Binder design review: TIGR04076 family protein

The target was a bacterial TIGR04076 family protein: MAGGGNVSDLVKITVLKKMVMDDIVETYAEKPIPVCNKFEEGAVFITDGRKVPEGFCTWAWADIFKDIIFVRNHMECIGTKGKKTQVASCTDGFRPVVFLIEPYEG

The starting design was a 71-residue minibinder: GKADDELIESLRRRFQRVAGRYEDSEKKRFRYLVADHALDGIILRFRAAKTKDPKALENAVQDLIDYVPAN

Structure prediction before any mutation:
Amino acid sequence: MAGGGNVSDLVKITVLKKMVMDDIVETYAEKPIPVCNKFEEGAVFITDGRKVPEGFCTWAWADIFKDIIFVRNHMECIGTKGKKTQVASCTDGFRPVVFLIEPYEG
Amino acid sequence: GKADDELIESLRRRFQRVAGRYEDSEKKRFRYLVADHALDGIILRFRAAKTKDPKALENAVQDLIDYVPAN
């Protein structure tokens, strides 16, 4: 088969930042809460959007799945330069993780 | 518009016809719930877009349908 130069429908997910909402933790959390331990900043995951990558937190996956589908299908993304990438986070109110979601040219 | 509403309704019915059979599946229920939630987000984004792209919407809904039975 003459396969040539097809753009992949793969998506790259990069862990941009791990956060702790210190004031919210101090006020409302039962115990001290550290940054999320399920991801390392800078970690990269490549996905086809169908299989949850090895080691990817299922909570975060559920939170950002629509964004993965947006990017995979080239839907208009919100607020990013060029509108082809999405910045999204998990919904942990104490220690959210922020991801960059973008087309992958592997 | 009215054509957009008809497209959206047909895509919701297609999603439910195919993926909805997994709603009570012990192994796939979580994947169904994730996809079902994402469907609302995808539709809202399509409605909010300044330039409508019905093909992208159709492809995105198909991705959700394909996601549910996958491993």

All structures and binding changes described here were predicted by a computational model, not observed in experiments.

1. The first candidate carried A56L in helix 3 of the binder, where alanine only grazed target N73 and M75. Per the model, A56L probably left recognition of the target intact. The leucine rested against target M75, a reasonable pairing of hydrophobic side chains, but this contact apparently added little. The starting design remained the parent sequence.

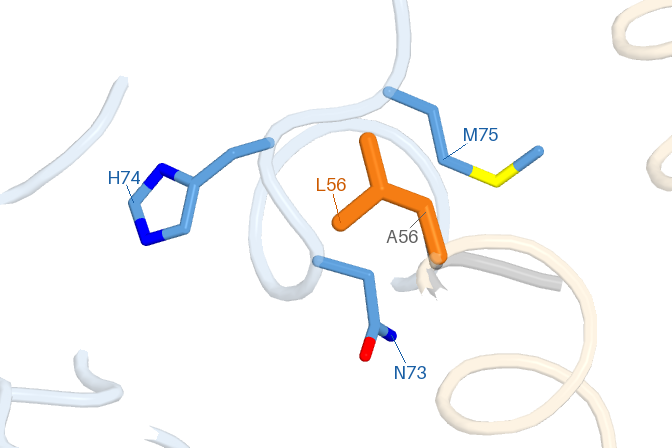
Binder mutation A56L beside target N73, H74 and M75, with the old side chain in gray, the new one in orange and target residues in blue. Only one of the repeated predictions is pictured each time, with dashes for its possible hydrogen bonds; some don't hold up in repeat predictions, and the text doesn't count them.

2. This candidate combined I42V in helix 2 with Y67F in helix 3. Binder I42 lay against target I69, F70 and M75, while binder Y67 contacted target R50 and F65 and hydrogen-bonded to W61. Together, these mutations within the binding region had a neutral predicted influence on binding, and neither was kept. The shorter valine retained target F70 and M75 but lost I69. The phenylalanine gave up the hydrogen bond and sat among target R50, V52, W61 and F65. Both replacements preserved much of the nonpolar contact, which probably explained the tolerance.

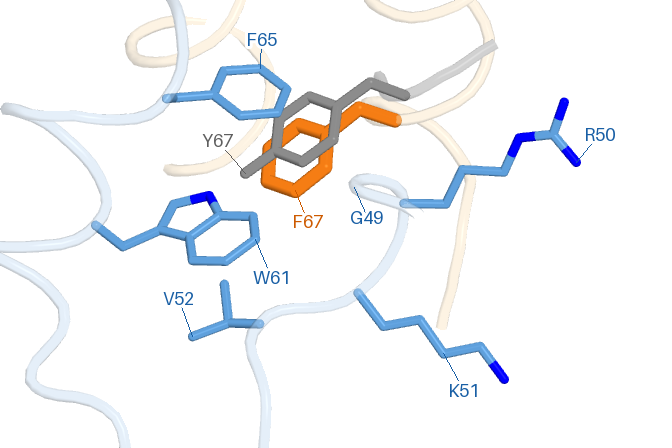
Binder mutation Y67F with target R50, V52, W61 and F65.

3. Y67V replaced the binder tyrosine that leaned on target R50 and F65 and hydrogen-bonded to W61. With Y67V introduced, the predicted affinity for the target fell, and the parent sequence stood. Valine reached only target F65, and the hydrogen bond from binder R31 to the backbone of target R50 also disappeared. A small branched side chain seemed unable to span the surface that an aromatic ring had covered.

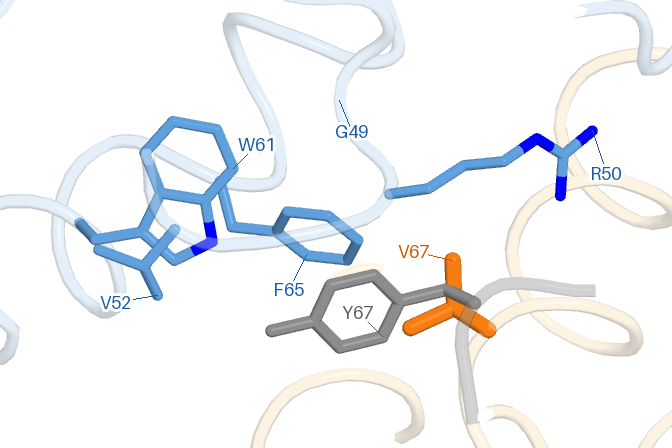
Binder mutation Y67V near target R50, V52, W61 and F65.

4. Y67F was next made alone, removing just the hydroxyl from the binder residue that met target R50, W61 and F65. In the Y67F variant, modelled recognition of the target was intact. The ring again contacted target R50, V52, W61 and F65. Set beside the valine result, this suggested that the ring mattered more than the hydrogen bond, or that the added packing made up for its loss. The parent sequence kept tyrosine.

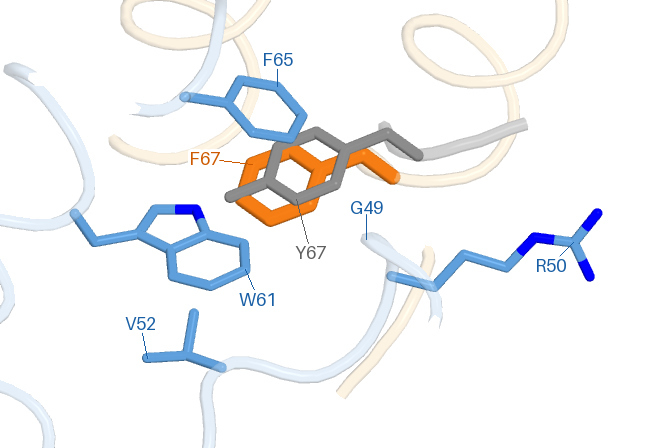
Binder mutation Y67F among target G49, R50, V52, W61 and F65.

5. N71D changed the binder's last residue, a loop asparagine in marginal contact with target K51. The mutation was expected to leave affinity for the target intact, and it was not carried forward. Aspartate stayed in equally faint contact with that lysine and formed no salt bridge. The chain end may have been too mobile to benefit from the opposite charges.

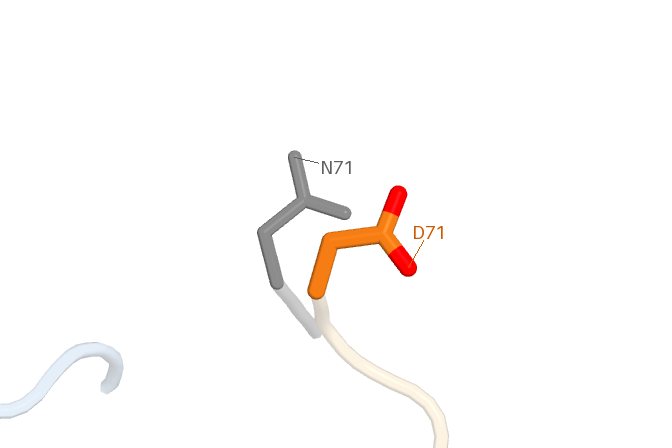
Binder mutation N71D, with no target residue close enough to be drawn.

6. A35R put a long, charged side chain in binder helix 2, where alanine had brushed target F65. This mutation probably impaired recognition of the target, according to the model, and was dropped. The arginine found no lasting partner, and the salt bridge between binder D66 and target R50 was lost. Accommodating the larger residue may have disturbed the fit nearby.

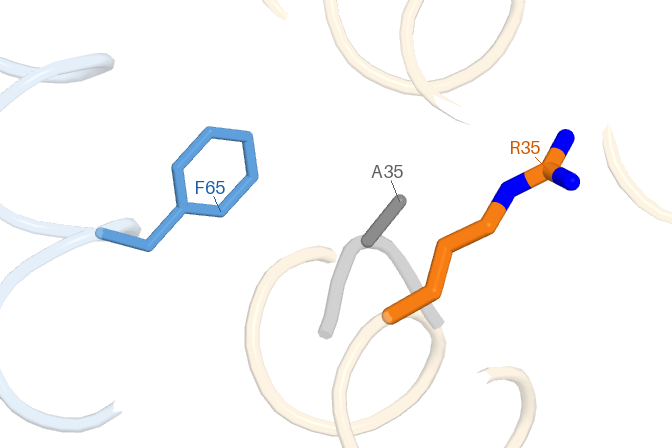
Binder mutation A35R beside target F65.

7. H37R replaced a histidine in binder helix 2 that had no consistent contact with the target. The mutation was predicted to favor binding, and this candidate became the parent sequence. The arginine formed a salt bridge with target D63. Its greater reach and dependable positive charge probably let it engage a carboxylate that the shorter, mostly neutral histidine had left unused.

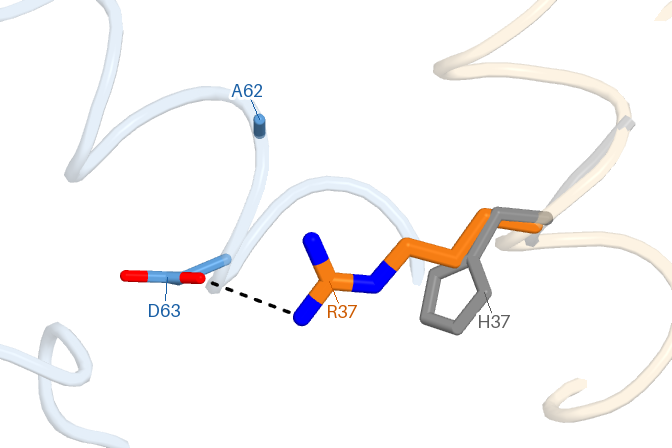
Binder mutation H37R with target A62 and D63.

8. R45P and D66P were made together, in helices 2 and 3. Binder R45 lay along target F70 and I78 and hydrogen-bonded to Q86, while binder D66 formed a salt bridge with target R50. With both introduced, computed affinity fell sharply, and the parent sequence was retained. The model could not place this binder reliably on the target. Proline lacks the backbone hydrogen-bond donor that a helix needs, so damage to the fold probably compounded the loss of the side chains, though the effects of the two mutations could not be separated.

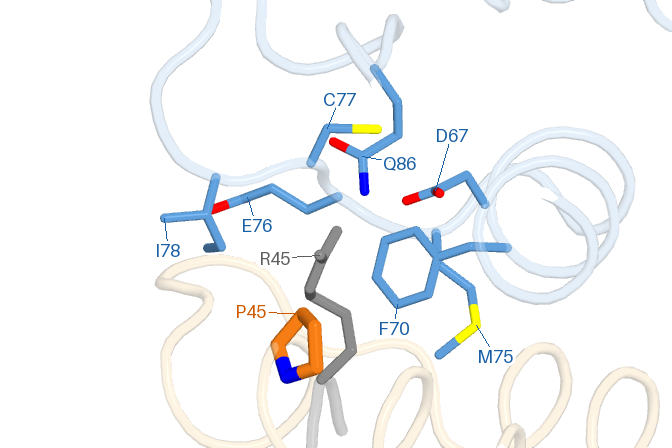
Binder mutation R45P with nearby target residues including F70, I78 and Q86.

9. I42F and R45Q both altered helix 2. Binder I42 had met target I69, F70 and M75, and binder R45 had met target F70, I78 and Q86. In this variant, predicted recognition of the target was far poorer, and it was set aside. No trustworthy bound arrangement emerged, so contacts could not explain the result. Phenylalanine may have been too bulky for a site that had accepted valine, glutamine may have lacked the reach or charge of arginine, or both may have applied.

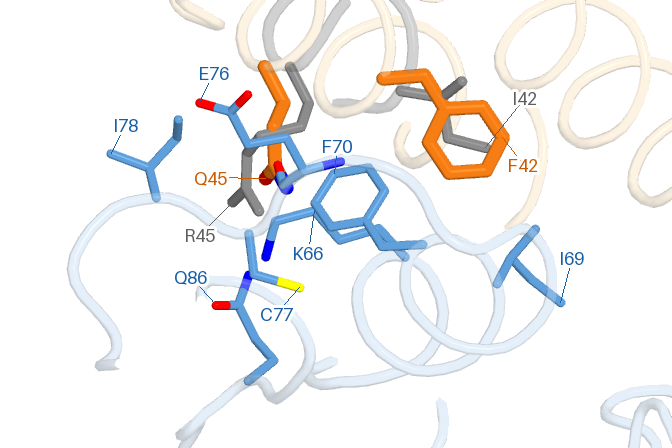
Binder mutations R45Q and I42F near target K66, I69, F70, I78 and Q86.

10. R37T was paired with Y67F. Binder R37 held the salt bridge to target D63, and binder Y67 engaged target R50, W61 and F65. The pair was expected to lower affinity greatly and was not kept. Threonine made no persistent contact, while phenylalanine still lay against target R50, W61 and F65 without the hydrogen bond. Since Y67F alone had been neutral in the earlier parent sequence, loss of the salt bridge was the likelier cause, although R37T was not tested alone.

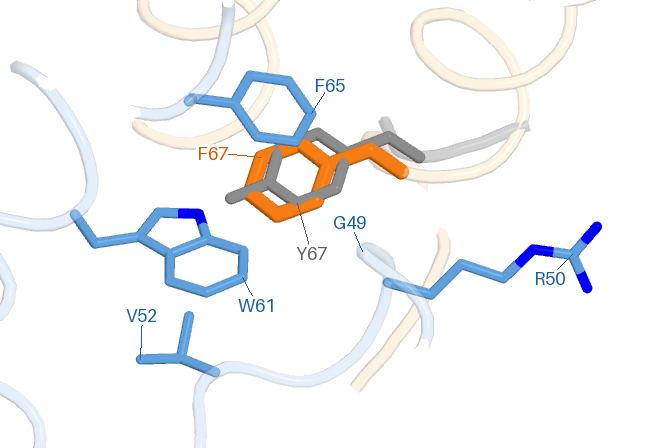
Binder mutation Y67F alongside target R50, V52, W61 and F65.

11. A35F placed an aromatic ring at the helix 2 position where the binder's alanine just reached target F65. Per the model, A35F probably impaired recognition severely, and alanine was retained. The ring did settle against target F65, but the surrounding contacts shifted. Binder Y67 traded its hydrogen bond to target W61 for one to the backbone of target D48, and picked up target G49 and I69. Binder R31 and D66 both lost their polar links to target R50. Together with A35R, this suggested that position 35 had little room for a large side chain, whether charged or nonpolar.

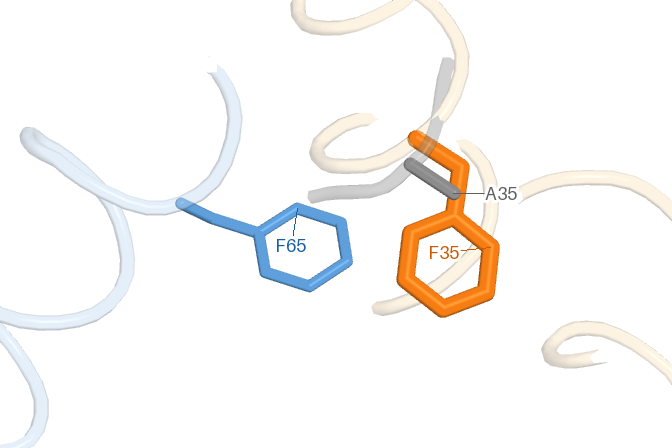
Binder mutation A35F next to target F65.

12. I42D introduced an acid into binder helix 2, where isoleucine nestled among target I69, F70 and M75. This mutation within the binding region strongly disfavored binding in the prediction, and the parent sequence was unchanged. The model found no dependable way to dock the variant. Pressing a carboxylate into a hydrophobic patch would strip away its water with little compensation, which was the likely difficulty.

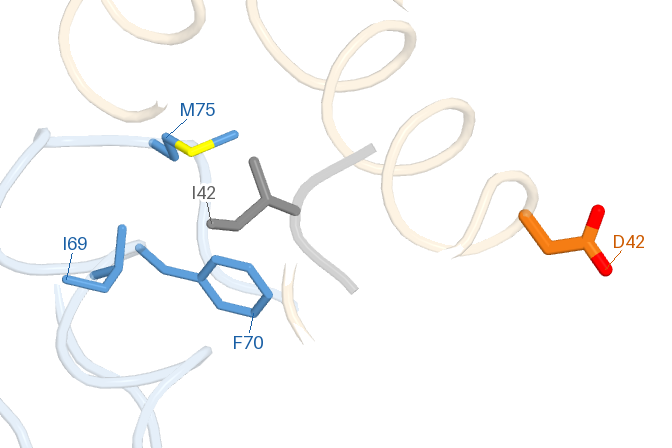
Binder mutation I42D, with the variant laid onto the parent sequence's pose, beside target I69, F70 and M75.

13. R31Q and R37I replaced two arginines in helix 2. Binder R31 hydrogen-bonded to the backbone of target R50, and binder R37 paired with target D63. With these mutations introduced, modelled affinity fell steeply, and neither was adopted. Both new side chains lacked a stable target contact. Hydrogen bonds appeared from the backbone of binder T51 to target E76 and from binder N71 to the backbone of target R50, but they apparently could not compensate. The result fitted a need for arginine at position 37, while leaving the share due to R31Q unknown.

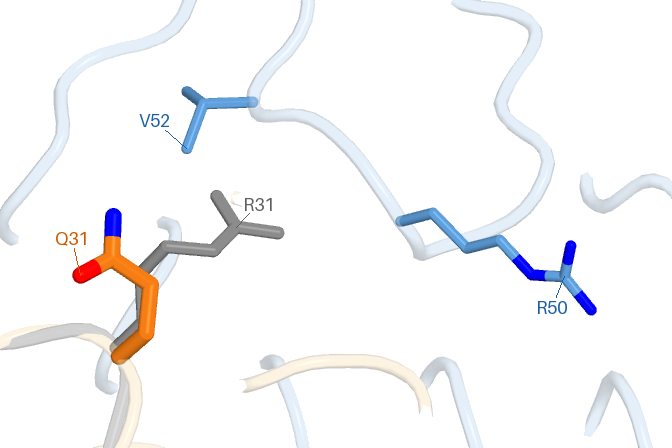
Binder mutation R31Q with target R50 and V52.

14. F30W in helix 2 was combined with A56G in helix 3. Binder F30 only skimmed target T58 and A62, as binder A56 did target N73 and M75. In the double variant, predicted recognition of the target was far better, and it became the parent sequence, with H37R retained. Tryptophan fitted against target V52, T58 and W61, whereas glycine had only a faint contact with target M75. Binder R37 added packing against target D63, binder I42 exchanged target M75 for K66, and binder A60 lost target N73. Binder R45 also came close to the like charge of target K66. The broad indole ring offered the most plausible explanation, but neither mutation was isolated, and glycine may have helped the helices settle differently.

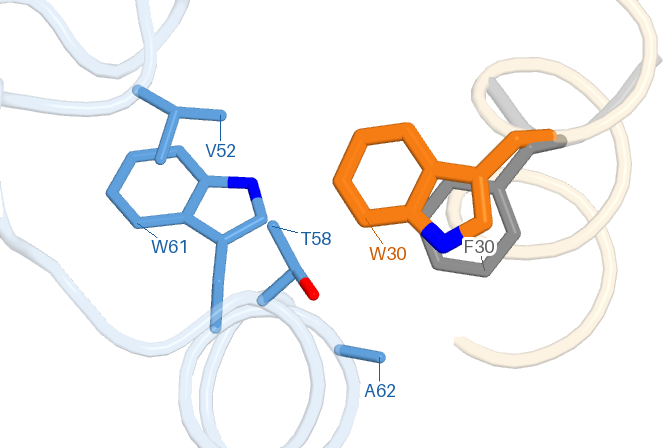
Binder mutation F30W among target V52, T58, W61 and A62.

15. R45L was made alongside P69K. In the new parent sequence, binder R45 sat near target K66, formed a salt bridge with D67, lay across F70 and I78 and hydrogen-bonded to Q86. Binder P69, in a loop, had no regular target partner. The mutations were expected to lower affinity and were discarded. Leucine kept only target F70, and the lysine did not engage. Binder A48 gained contact with target I78, and binder A49 and the backbone of binder K50 with target E76. Losing the arginine's polar interactions probably outweighed these gains, though a cost from P69K could not be excluded.

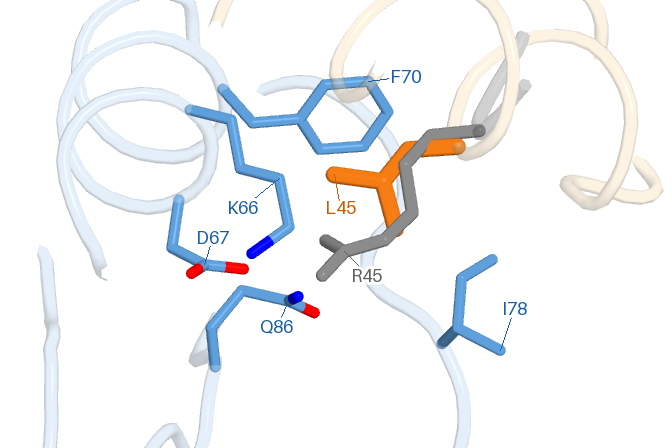
Binder mutation R45L with target K66, D67, F70, I78 and Q86.

16. E6R in helix 1 and A49S in a loop changed binder residues that had no sustained contact with the target. By the model's estimate, the pair probably impaired recognition, so the parent sequence stayed as it was. The arginine remained unengaged, the serine lightly touched target F70 and E76, and binder T51 gained a hydrogen bond to target E76. These contacts did not explain the decline.

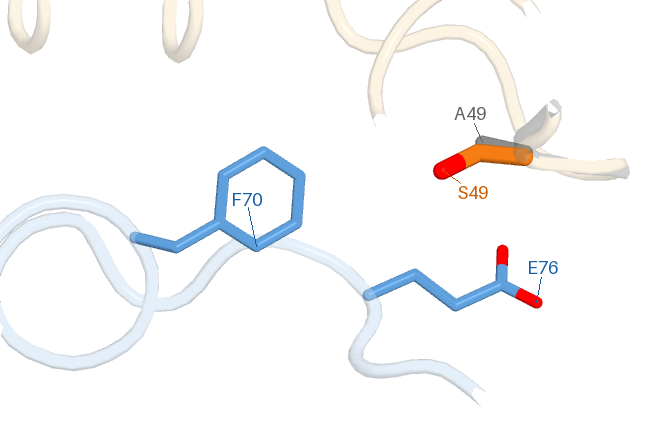
Binder mutation A49S near target F70 and E76.

17. R45G and D66E altered helices 2 and 3. Binder R45 had engaged target D67, F70, I78 and Q86, close to K66, and binder D66 had paired with target R50. These mutations within the binding region were predicted to disfavor binding heavily and were not kept. Glutamate preserved the salt bridge, but glycine scarcely reached target F70 and I78. Binder R37 lost its packing against target D63, while binder I42, A48 and A49 gained contact with target M75, I78 and E76, respectively. Removing the arginine and loosening the helix with glycine seemed the likelier cause, although D66E was never examined separately.

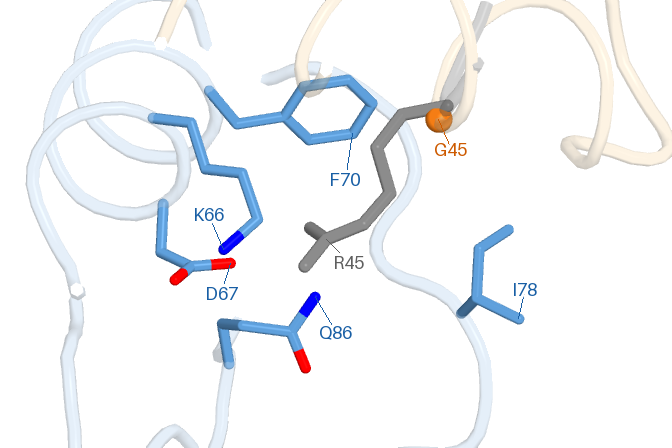
Binder mutation R45G beside target K66, D67, F70, I78 and Q86.

The best design overall was candidate 14, carrying F30W, H37R and A56G: GKADDELIESLRRRFQRVAGRYEDSEKKRWRYLVADRALDGIILRFRAAKTKDPKGLENAVQDLIDYVPAN

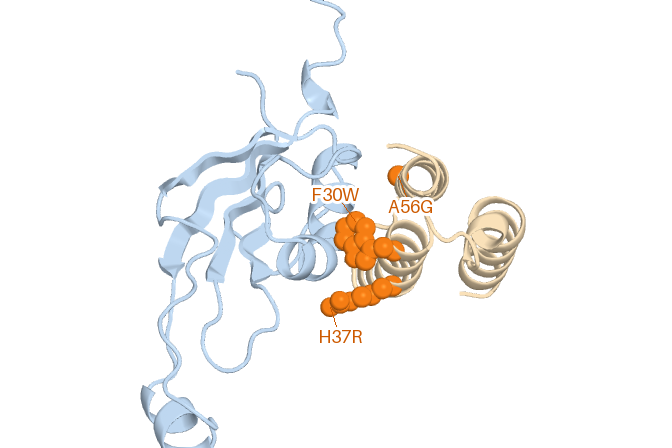
The whole final complex, with the target in pale blue, the binder in pale orange and the side chains that differ from the start as orange spheres.

This design was predicted to bind far better than the start, through a confidently modelled interface on helices 2 and 3. The predictions favored a compact hydrophobic center, with binder V34, A38, I42 and L64 covering the target helix around F65, I69 and F70. At position 42 they favored a branched aliphatic residue, with valine tolerated alongside Y67F. They also favored aromatic rings near target W61: tryptophan at binder position 30, tested only with A56G, and tyrosine or phenylalanine at position 67.

Around that center, the predictions favored arginine at binder position 37 to pair with target D63, and arginine at position 45 to combine nonpolar contact with target F70 and I78 with polar links to D67 and Q86. Every replacement of R45 fared worse, though each came with a second mutation. Binder R31 and D66 held target R50, and the binder's own D63 engaged target R72 and N73, but their individual contributions were not isolated. The predictions argued against bulky residues at binder position 35, an acid at 42, a small side chain such as valine at 67, giving up the arginines at 37 or 45, and prolines in the contacting helices.